# Mutating a minibinder against an Asp23/Gls24 family protein

Target, an Asp23/Gls24 family envelope stress response protein from Actinomycetota: MKKGTVVLQESDLGKVAISTDAIATIAGRAVDESFGVVDQAGRRGPLRLLRRGRDDRGVRVRETGGGLALELHVVVDYGINLGEVTAMVRSRVVYEVERHTGLVVASVEVHVDDARRAE

Starting binder, 64 residues: MIVIIRVFMRDGDKDILFLELEFNPDYYSVEVEDGRLYKRDKESGKVFIFQLPPDSTEETEYRN

This is the structural model for those sequences.
């Protein structure tokens, strides 16, 4: 399901809007750069191999009345503290999305879909 | 006159829309400097700042 834009400012004098695809990309980059995360989980399996695009990055973005709601799906390193990793992922994603967009992130759900040995 | 600025960022192999601004330059100025976009309200002096992705590009369109 294709999402459009989030309107940041609108008046008779103009409009500022930001792309939800871009928000998802920014959030995904922040997840990828977080310590303890070894991959982003989306829909894994054969169907993932047929996907070419943003829908496979493991990030969903919704606009709510209180701000953005983000749903993140990550794969973490074996033996890492899950509470610490999810807190760090949440903090980094909120920071990066808010600084690039100026939008408030109202909630972040972090789903740990798998764990793998990082090396 | 209406100015439209579209900022694009990379997503894998393609560019995607990041930000679109539509404004009347009699009332707002928009500048990009050091990876940030500044939109200034000429009447109030209020400034809105948007941090641009490092791989971003901009296109400008003018409409009468």
């Amino acid at each position: 399901m294709k999402k459009g834009t989030v309107v940041l400012q609108e008046s008779d004098l103009g409009k500022v809007a930001i792309s939800t695809d871009a928000i998802a990309t920014i959030a995904g980059r922040a997840v990828d750069e977080s310590f303890g995360v070894v991959d982003q989980a989306g829909r894994r399996g054969p169907l993932r191999l047929l996907r070419r695009g943003r829908d496979d990055r493991g990030v969903r973005v919704r606009e709510t009345g209180g701000g953005l709601a983000l749903e993140l799906h990550v794969v973490v390193d074996y033996g890492i503290n899950l509470g610490e990793v999810t807190a760090m992922v949440r903090s980094r994603v909120v920071y990066e999305v808010e600084r690039h967009t100026g939008l408030v992130v109202a909630s972040v759900e972090v789903h740990v879909d798998d764990a793998r040995r990082a090396e | 006159m209406i100015v439209i600025i579209r900022v694009f960022m990379r997503d894998g192999d393609k560019d995607i829309l990041f930000l679109e601004l539509e404004f009347n330059p009699d009332y707002y100025s928009v500048e990009v400097e050091d990876g940030r976009l500044y939109k200034r309200d000429k009447e109030s002096g209020k400034v809105f700042i948007f941090q641009l992705p490092p791989d971003s590009t901009e296109e400008t369109e003018y409409r009468n």

The target site spans strands (L8, Q9 and G14 to S19), helices (including A22, T25, I26, R29 and H100) and loops (L13 and G53 to D56). The binder's second strand pairs with the target's K15 to S19 through backbone hydrogen bonds.

All structures and binding changes here are computed, not measured. Each design mutates the best binder so far, called the parent sequence, and is compared with it.

## L19→F and Y27→D

Binder L19 grazes target L8, V16, A17 and I18, while binder Y27 rests on target L13. Which binds more strongly, variant or parent?

Prediction: The parent. F19 settles against target V16 and I18, but D27 makes no lasting contact, and backbone bonds to target K15 and L13 disappear. Weakened strand pairing may explain the loss, though either mutation could be responsible.

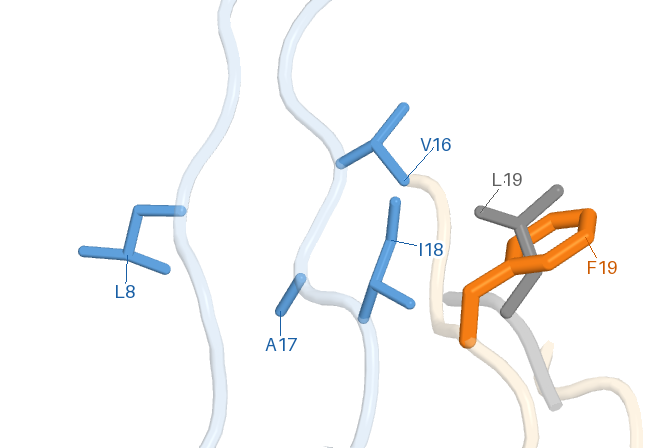
L19→F beside target L8, V16, A17 and I18, with the old side chain gray, the new one orange and target residues blue. Each close-up shows one of several predicted models, with close polar atoms joined by dashes; the text follows the consensus of the predictions, so the two can differ.

## L52→R

Binder L52, in a loop, only brushes target H100. Would arginine make a stronger or weaker binder?

Prediction: Weaker. R52 is just as peripheral, while binder K39 loses its contacts with target Q9 and V16. The effect may be indirect, since the local contacts do not explain it.

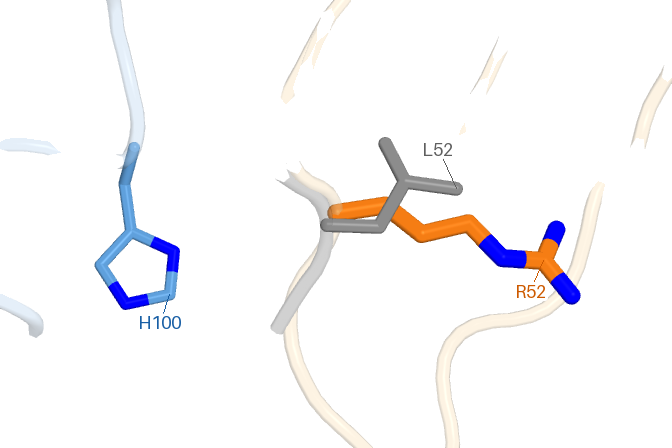
L52→R beside target H100.

## L17→Y and P53→T

Binder L17 lies against target S19 and hydrogen-bonds to it through the backbone. Binder P53 leans on target H100. Are these mutations worth making?

Prediction: Probably not; binding falls sharply. The variant cannot be placed reliably on the target. Tyrosine may crowd the paired strand, or losing proline may loosen the loop.

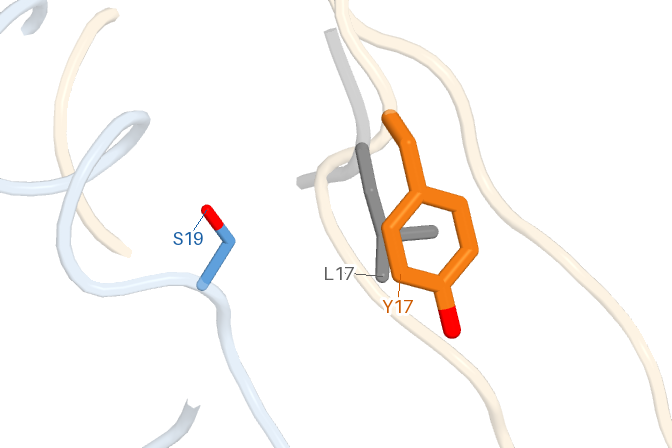
L17→Y overlaid on the parent's pose, near target S19.

## D11→N and F48→R

Binder D11 touches target T25 and forms a salt bridge with target R57. Binder F48 sits against target Q9. Do these mutations diminish binding?

Prediction: No, they enhance it, and both enter the parent sequence. N11 trades the salt bridge for hydrogen bonds to target T25, D56 and the D55 backbone, while R48 contacts target L8. A neutral amide plausibly suits this acidic stretch of loop better than a carboxylate, although R48 may also contribute.

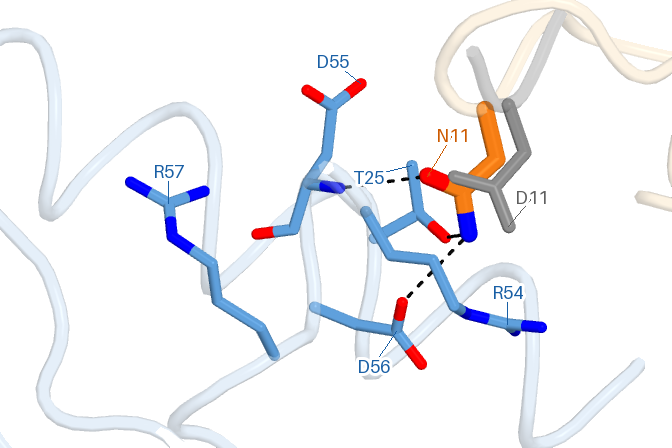
D11→N among target T25, R54, D55, D56 and R57.

## K14→E and E20→F

Binder K14 sits close to the similarly charged target R54. Binder E20 pairs with target A17, backbone to backbone. Should these mutations be avoided?

Prediction: No, they boost binding, and both are carried forward. E14 forms a salt bridge with target R54. F20 keeps the backbone bond and lies against target K15, and binder Y28 gains a hydrogen bond to target Q9. Turning repulsion into attraction probably helps, but the ring's share cannot be separated.

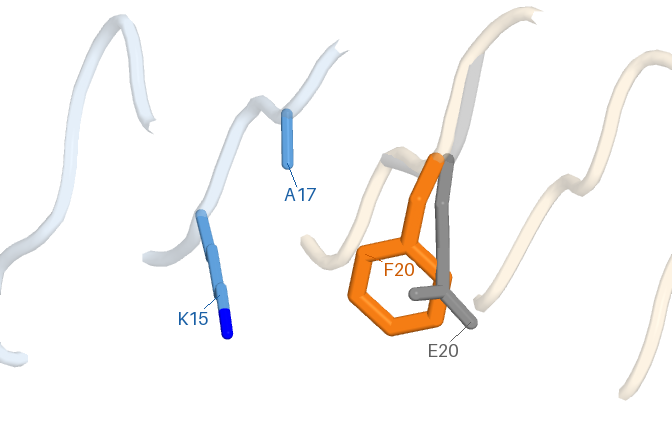
E20→F beside target K15 and A17.

## M9→W and L21→D

Binder M9 nestles against target A22, T25 and I26, and binder L21 covers target V16. Do these mutations push affinity up or down?

Prediction: Far down. No dependable binding arrangement emerges. Tryptophan may fit poorly against the helix, and aspartate would put a charge against a nonpolar valine.

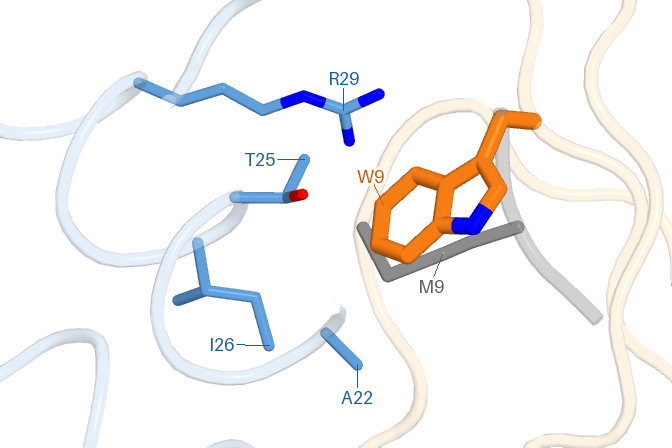
M9→W overlaid on the parent's pose, near target A22, T25, I26 and R29.

## N11→W and F20→Q

Binder N11 hydrogen-bonds to target T25, D55 and D56. Binder F20 contacts target K15 and pairs with target A17. How does the variant rank against the parent?

Prediction: The parent binds far more strongly. W11 touches target T25, R54, D56 and R57 but makes none of asparagine's hydrogen bonds. Q20 keeps only the backbone pairing, and binder F50 loses target L8 and I18. Bulk at position 11 apparently cannot offset these combined losses.

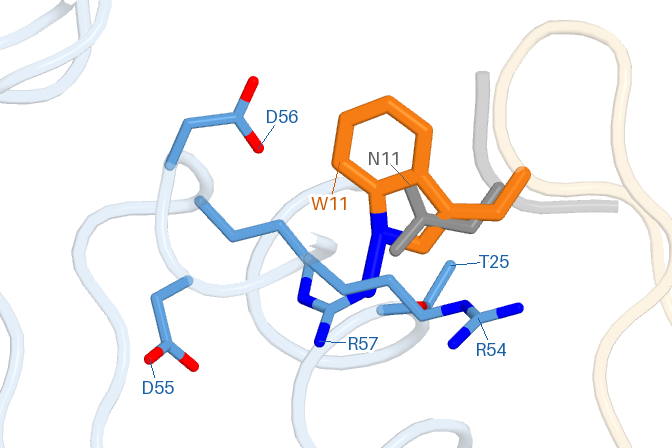
N11→W among target T25, R54, D55, D56 and R57.

## M9→R and I16→S

Binder M9 meets target A22, T25 and I26, while binder I16 meets target D21 and A22 on the same helix. Is the mutated binder stronger or weaker?

Prediction: Much weaker. Its position on the target becomes uncertain. Arginine brings charge to a largely nonpolar patch near target R29, and serine offers less surface than isoleucine, so either could undermine the hold on the helix.

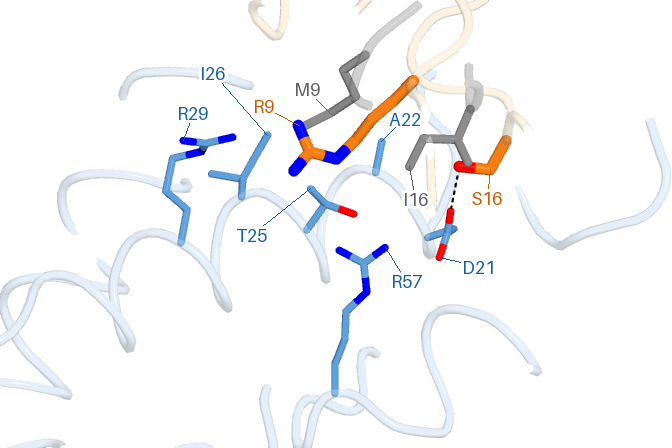
M9→R and I16→S near target D21, A22, T25, I26, R29 and R57.

## F23→M and F50→Y

Binder F23 skims target L13 and G14. Binder F50 fits among target L8, V16, I18 and T101. Is this pair worthwhile?

Prediction: Probably not; a large drop in binding is expected. M23 remains marginal. Y50 hydrogen-bonds to target Q9 but gives up target I18 and T101, and binder N11 loses its bonds to target T25 and D55. The hydroxyl may draw the ring out of its mostly nonpolar seat, though an effect of M23 cannot be excluded.

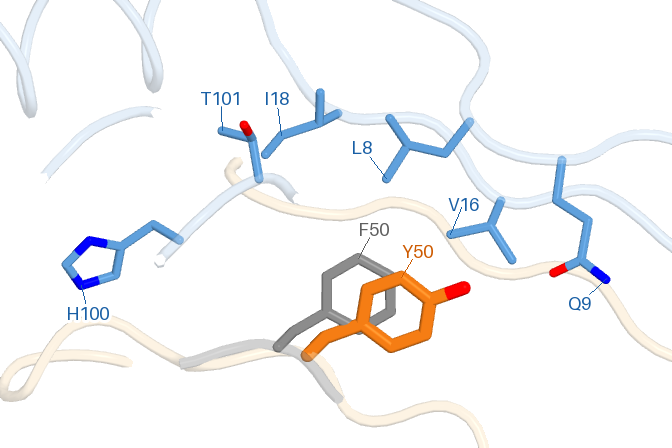
F50→Y among target L8, Q9, V16, I18, H100 and T101.

## K39→Y

Binder K39 hydrogen-bonds to target Q9 and lies against target V16. Is binding reduced with tyrosine here?

Prediction: No, it improves, and Y39 joins the parent sequence. Tyrosine keeps both interactions. Binder N24 regains its starting backbone bond to target L13, binder Y28 reaches target G14, and binder E22 replaces F20 against target K15. A rigid ring probably covers valine better than a flexible lysine while still offering glutamine a polar tip.

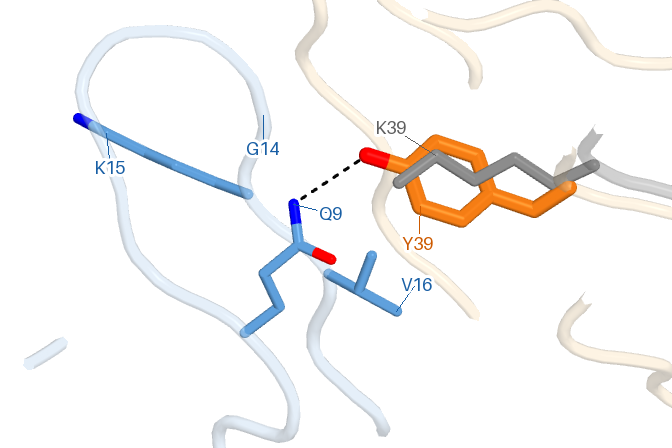
K39→Y beside target Q9, G14, K15 and V16.

## F20→L and E22→D

Binder F20 and E22 pair with the backbone of target A17 and K15, respectively, and E22 also rests against the K15 side chain. Are these substitutions best avoided?

Prediction: Yes, binding drops steeply. The complex no longer takes a trustworthy shape. Both replacements, especially aspartate, generally favor strands less than the residues they replace, which could unsettle the pairing.

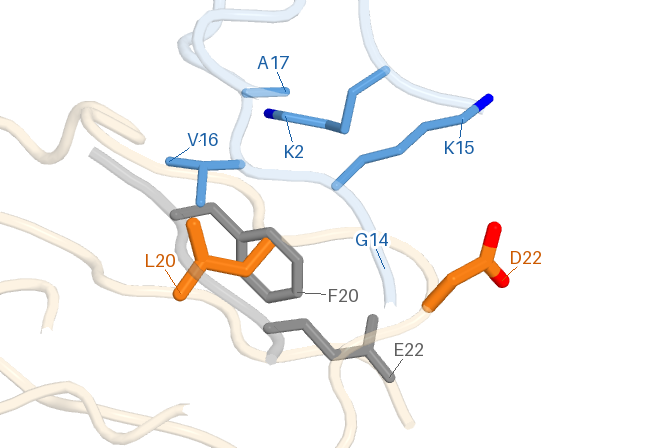
F20→L and E22→D near target K2, G14, K15, V16 and A17.

## F18→Y and L52→S

Binder F18 sits among target I18, A22, I26 and H100 and pairs with the backbone of target S19. Binder L52 lightly touches target H100. Which way does affinity move?

Prediction: Down, by a lot. The binder shifts, and Y18 hydrogen-bonds to the target H100 backbone but loses target I26, as does binder M9. S52 has no persistent contact. The pocket may have little room for a hydroxyl, but losing L52 could also matter.

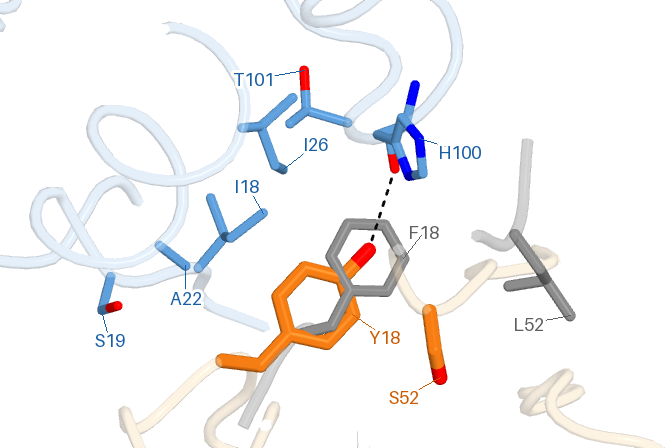
F18→Y and L52→S near target I18, S19, A22, I26, H100 and T101.

## N24→L

Binder N24, in the loop after the second strand, shares a backbone hydrogen bond with target L13. Does the leucine variant or the parent bind more tightly?

Prediction: The parent, by a wide margin. The variant finds no convincing placement. Leucine could make the same backbone bond, so that contact alone does not explain the result. Asparagine often stabilizes turns and may shape this loop.

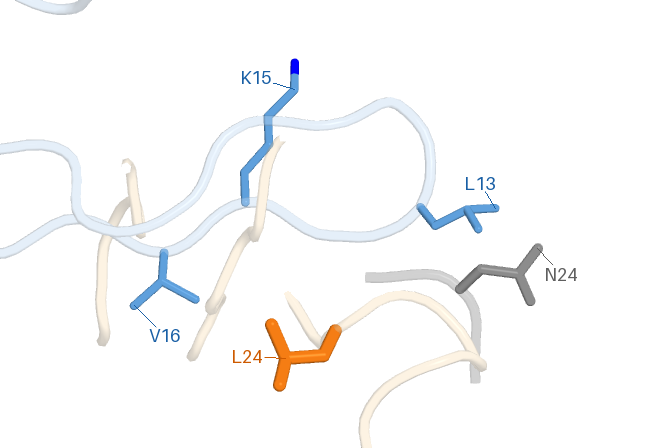
N24→L overlaid on the parent's pose, near target L13, K15 and V16.

## L21→E and F50→H

Binder L21 and F50 both contact target V16, and F50 also reaches target L8, I18 and T101. Do these mutations strengthen or weaken binding?

Prediction: They weaken it greatly. How the variant would sit is unclear. Both put polar groups against a hydrophobic strand face, a likely mismatch that echoes the designs containing D21 and Y50.

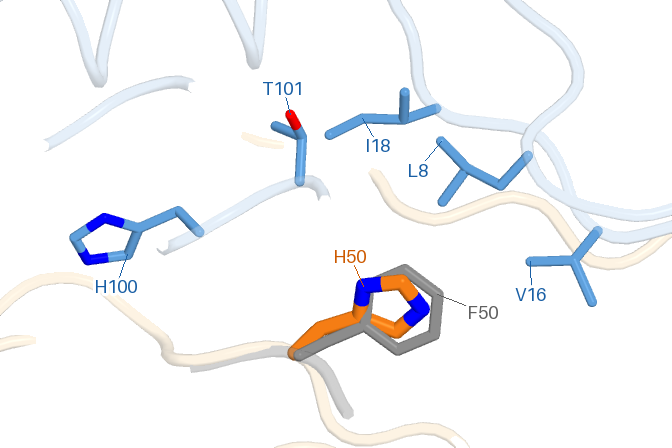
F50→H near target L8, V16, I18, H100 and T101.

## F18→Q and L52→M

Binder F18 contacts target I18, A22, I26 and H100 and pairs with target S19, while binder L52 grazes target H100. Would these mutations pay off?

Prediction: Probably not; binding falls heavily. Q18 retains only target A22, and M52 makes no consistent contact. Binder Y39 loses its bond to target Q9, and binder R48 lets go of target L8. Leaving the pocket underfilled is a likely cause, though every design replacing L52 fares worse.

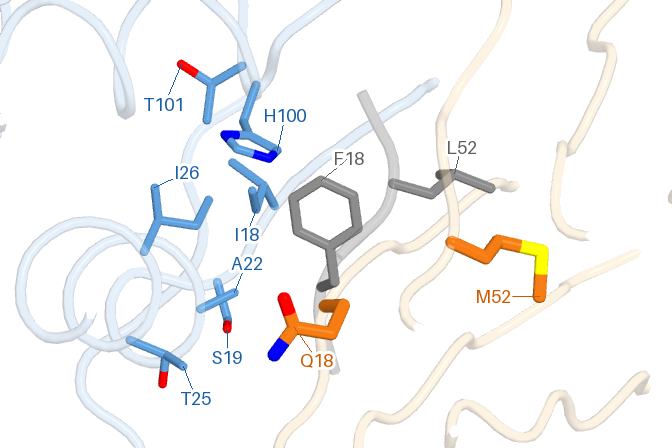
F18→Q and L52→M near target I18, S19, A22, T25, I26, H100 and T101.

## Y27→H

Binder Y27 lies against target L13. Does histidine here diminish binding?

Prediction: No, binding is about the same, and the parent sequence stays. H27 still touches target L13, although binder E22 loses its side-chain contact with target K15. A smaller ring seems sufficient here, whereas the earlier aspartate lost the contact.

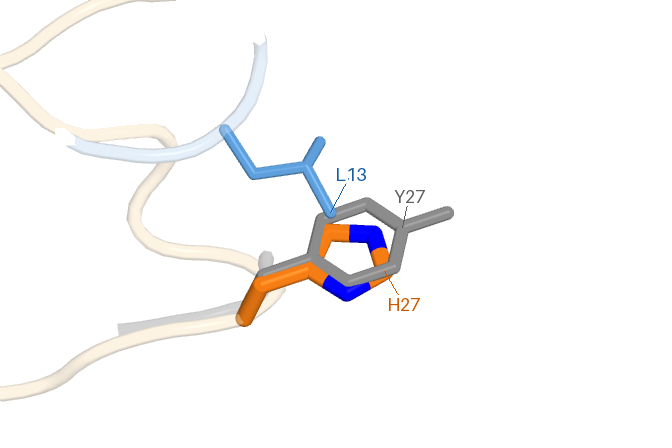
Y27→H beside target L13.

## The resulting binder

The best design overall: MIVIIRVFMRNGDEDILFLFLEFNPDYYSVEVEDGRLYYRDKESGKVRIFQLPPDSTEETEYRN

It carries D11→N, K14→E, E20→F, K39→Y and F48→R. It is predicted to bind far better than the starting binder, with a confidently modelled interface.

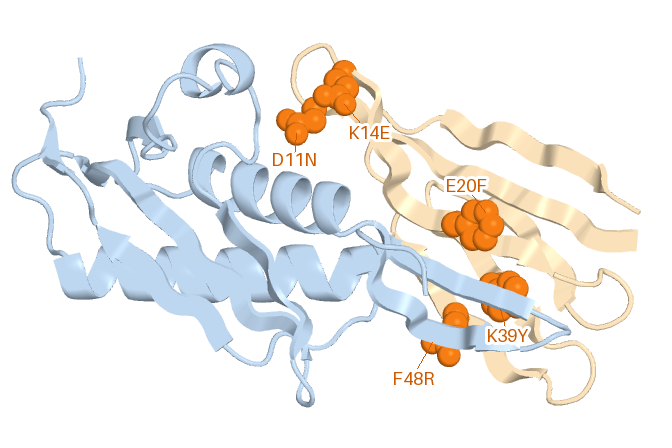
The final complex, with the target pale blue, the binder pale orange and side chains that differ from the start shown as orange spheres.

## What this target wants

The predictions favor an intact paired strand, with binder F18, F20 and E22 bonded to the backbone of target S19, A17 and K15, followed by asparagine at 24. Around it, they favor nonpolar side chains: binder M9 and I16 on the helix around target A22, binder F18 between target I18, I26 and H100, and binder L21 and F50 over target V16.

Toward the edges, they favor a neutral amide at binder position 11 for target T25, D55 and D56, an acid at 14 for target R54, and tyrosine at 39 for target Q9 and V16. Binder R48 belongs to a favorable pair, and position 27 accepts tyrosine or histidine.

They argue against charges or polar groups at binder positions 9, 18, 21 and 50, tryptophan at 9 or 11, and replacing binder L17, N24, L52 or P53. Of these warnings, only N24→L and L52→R are tested alone; the rest are inferred from paired mutations.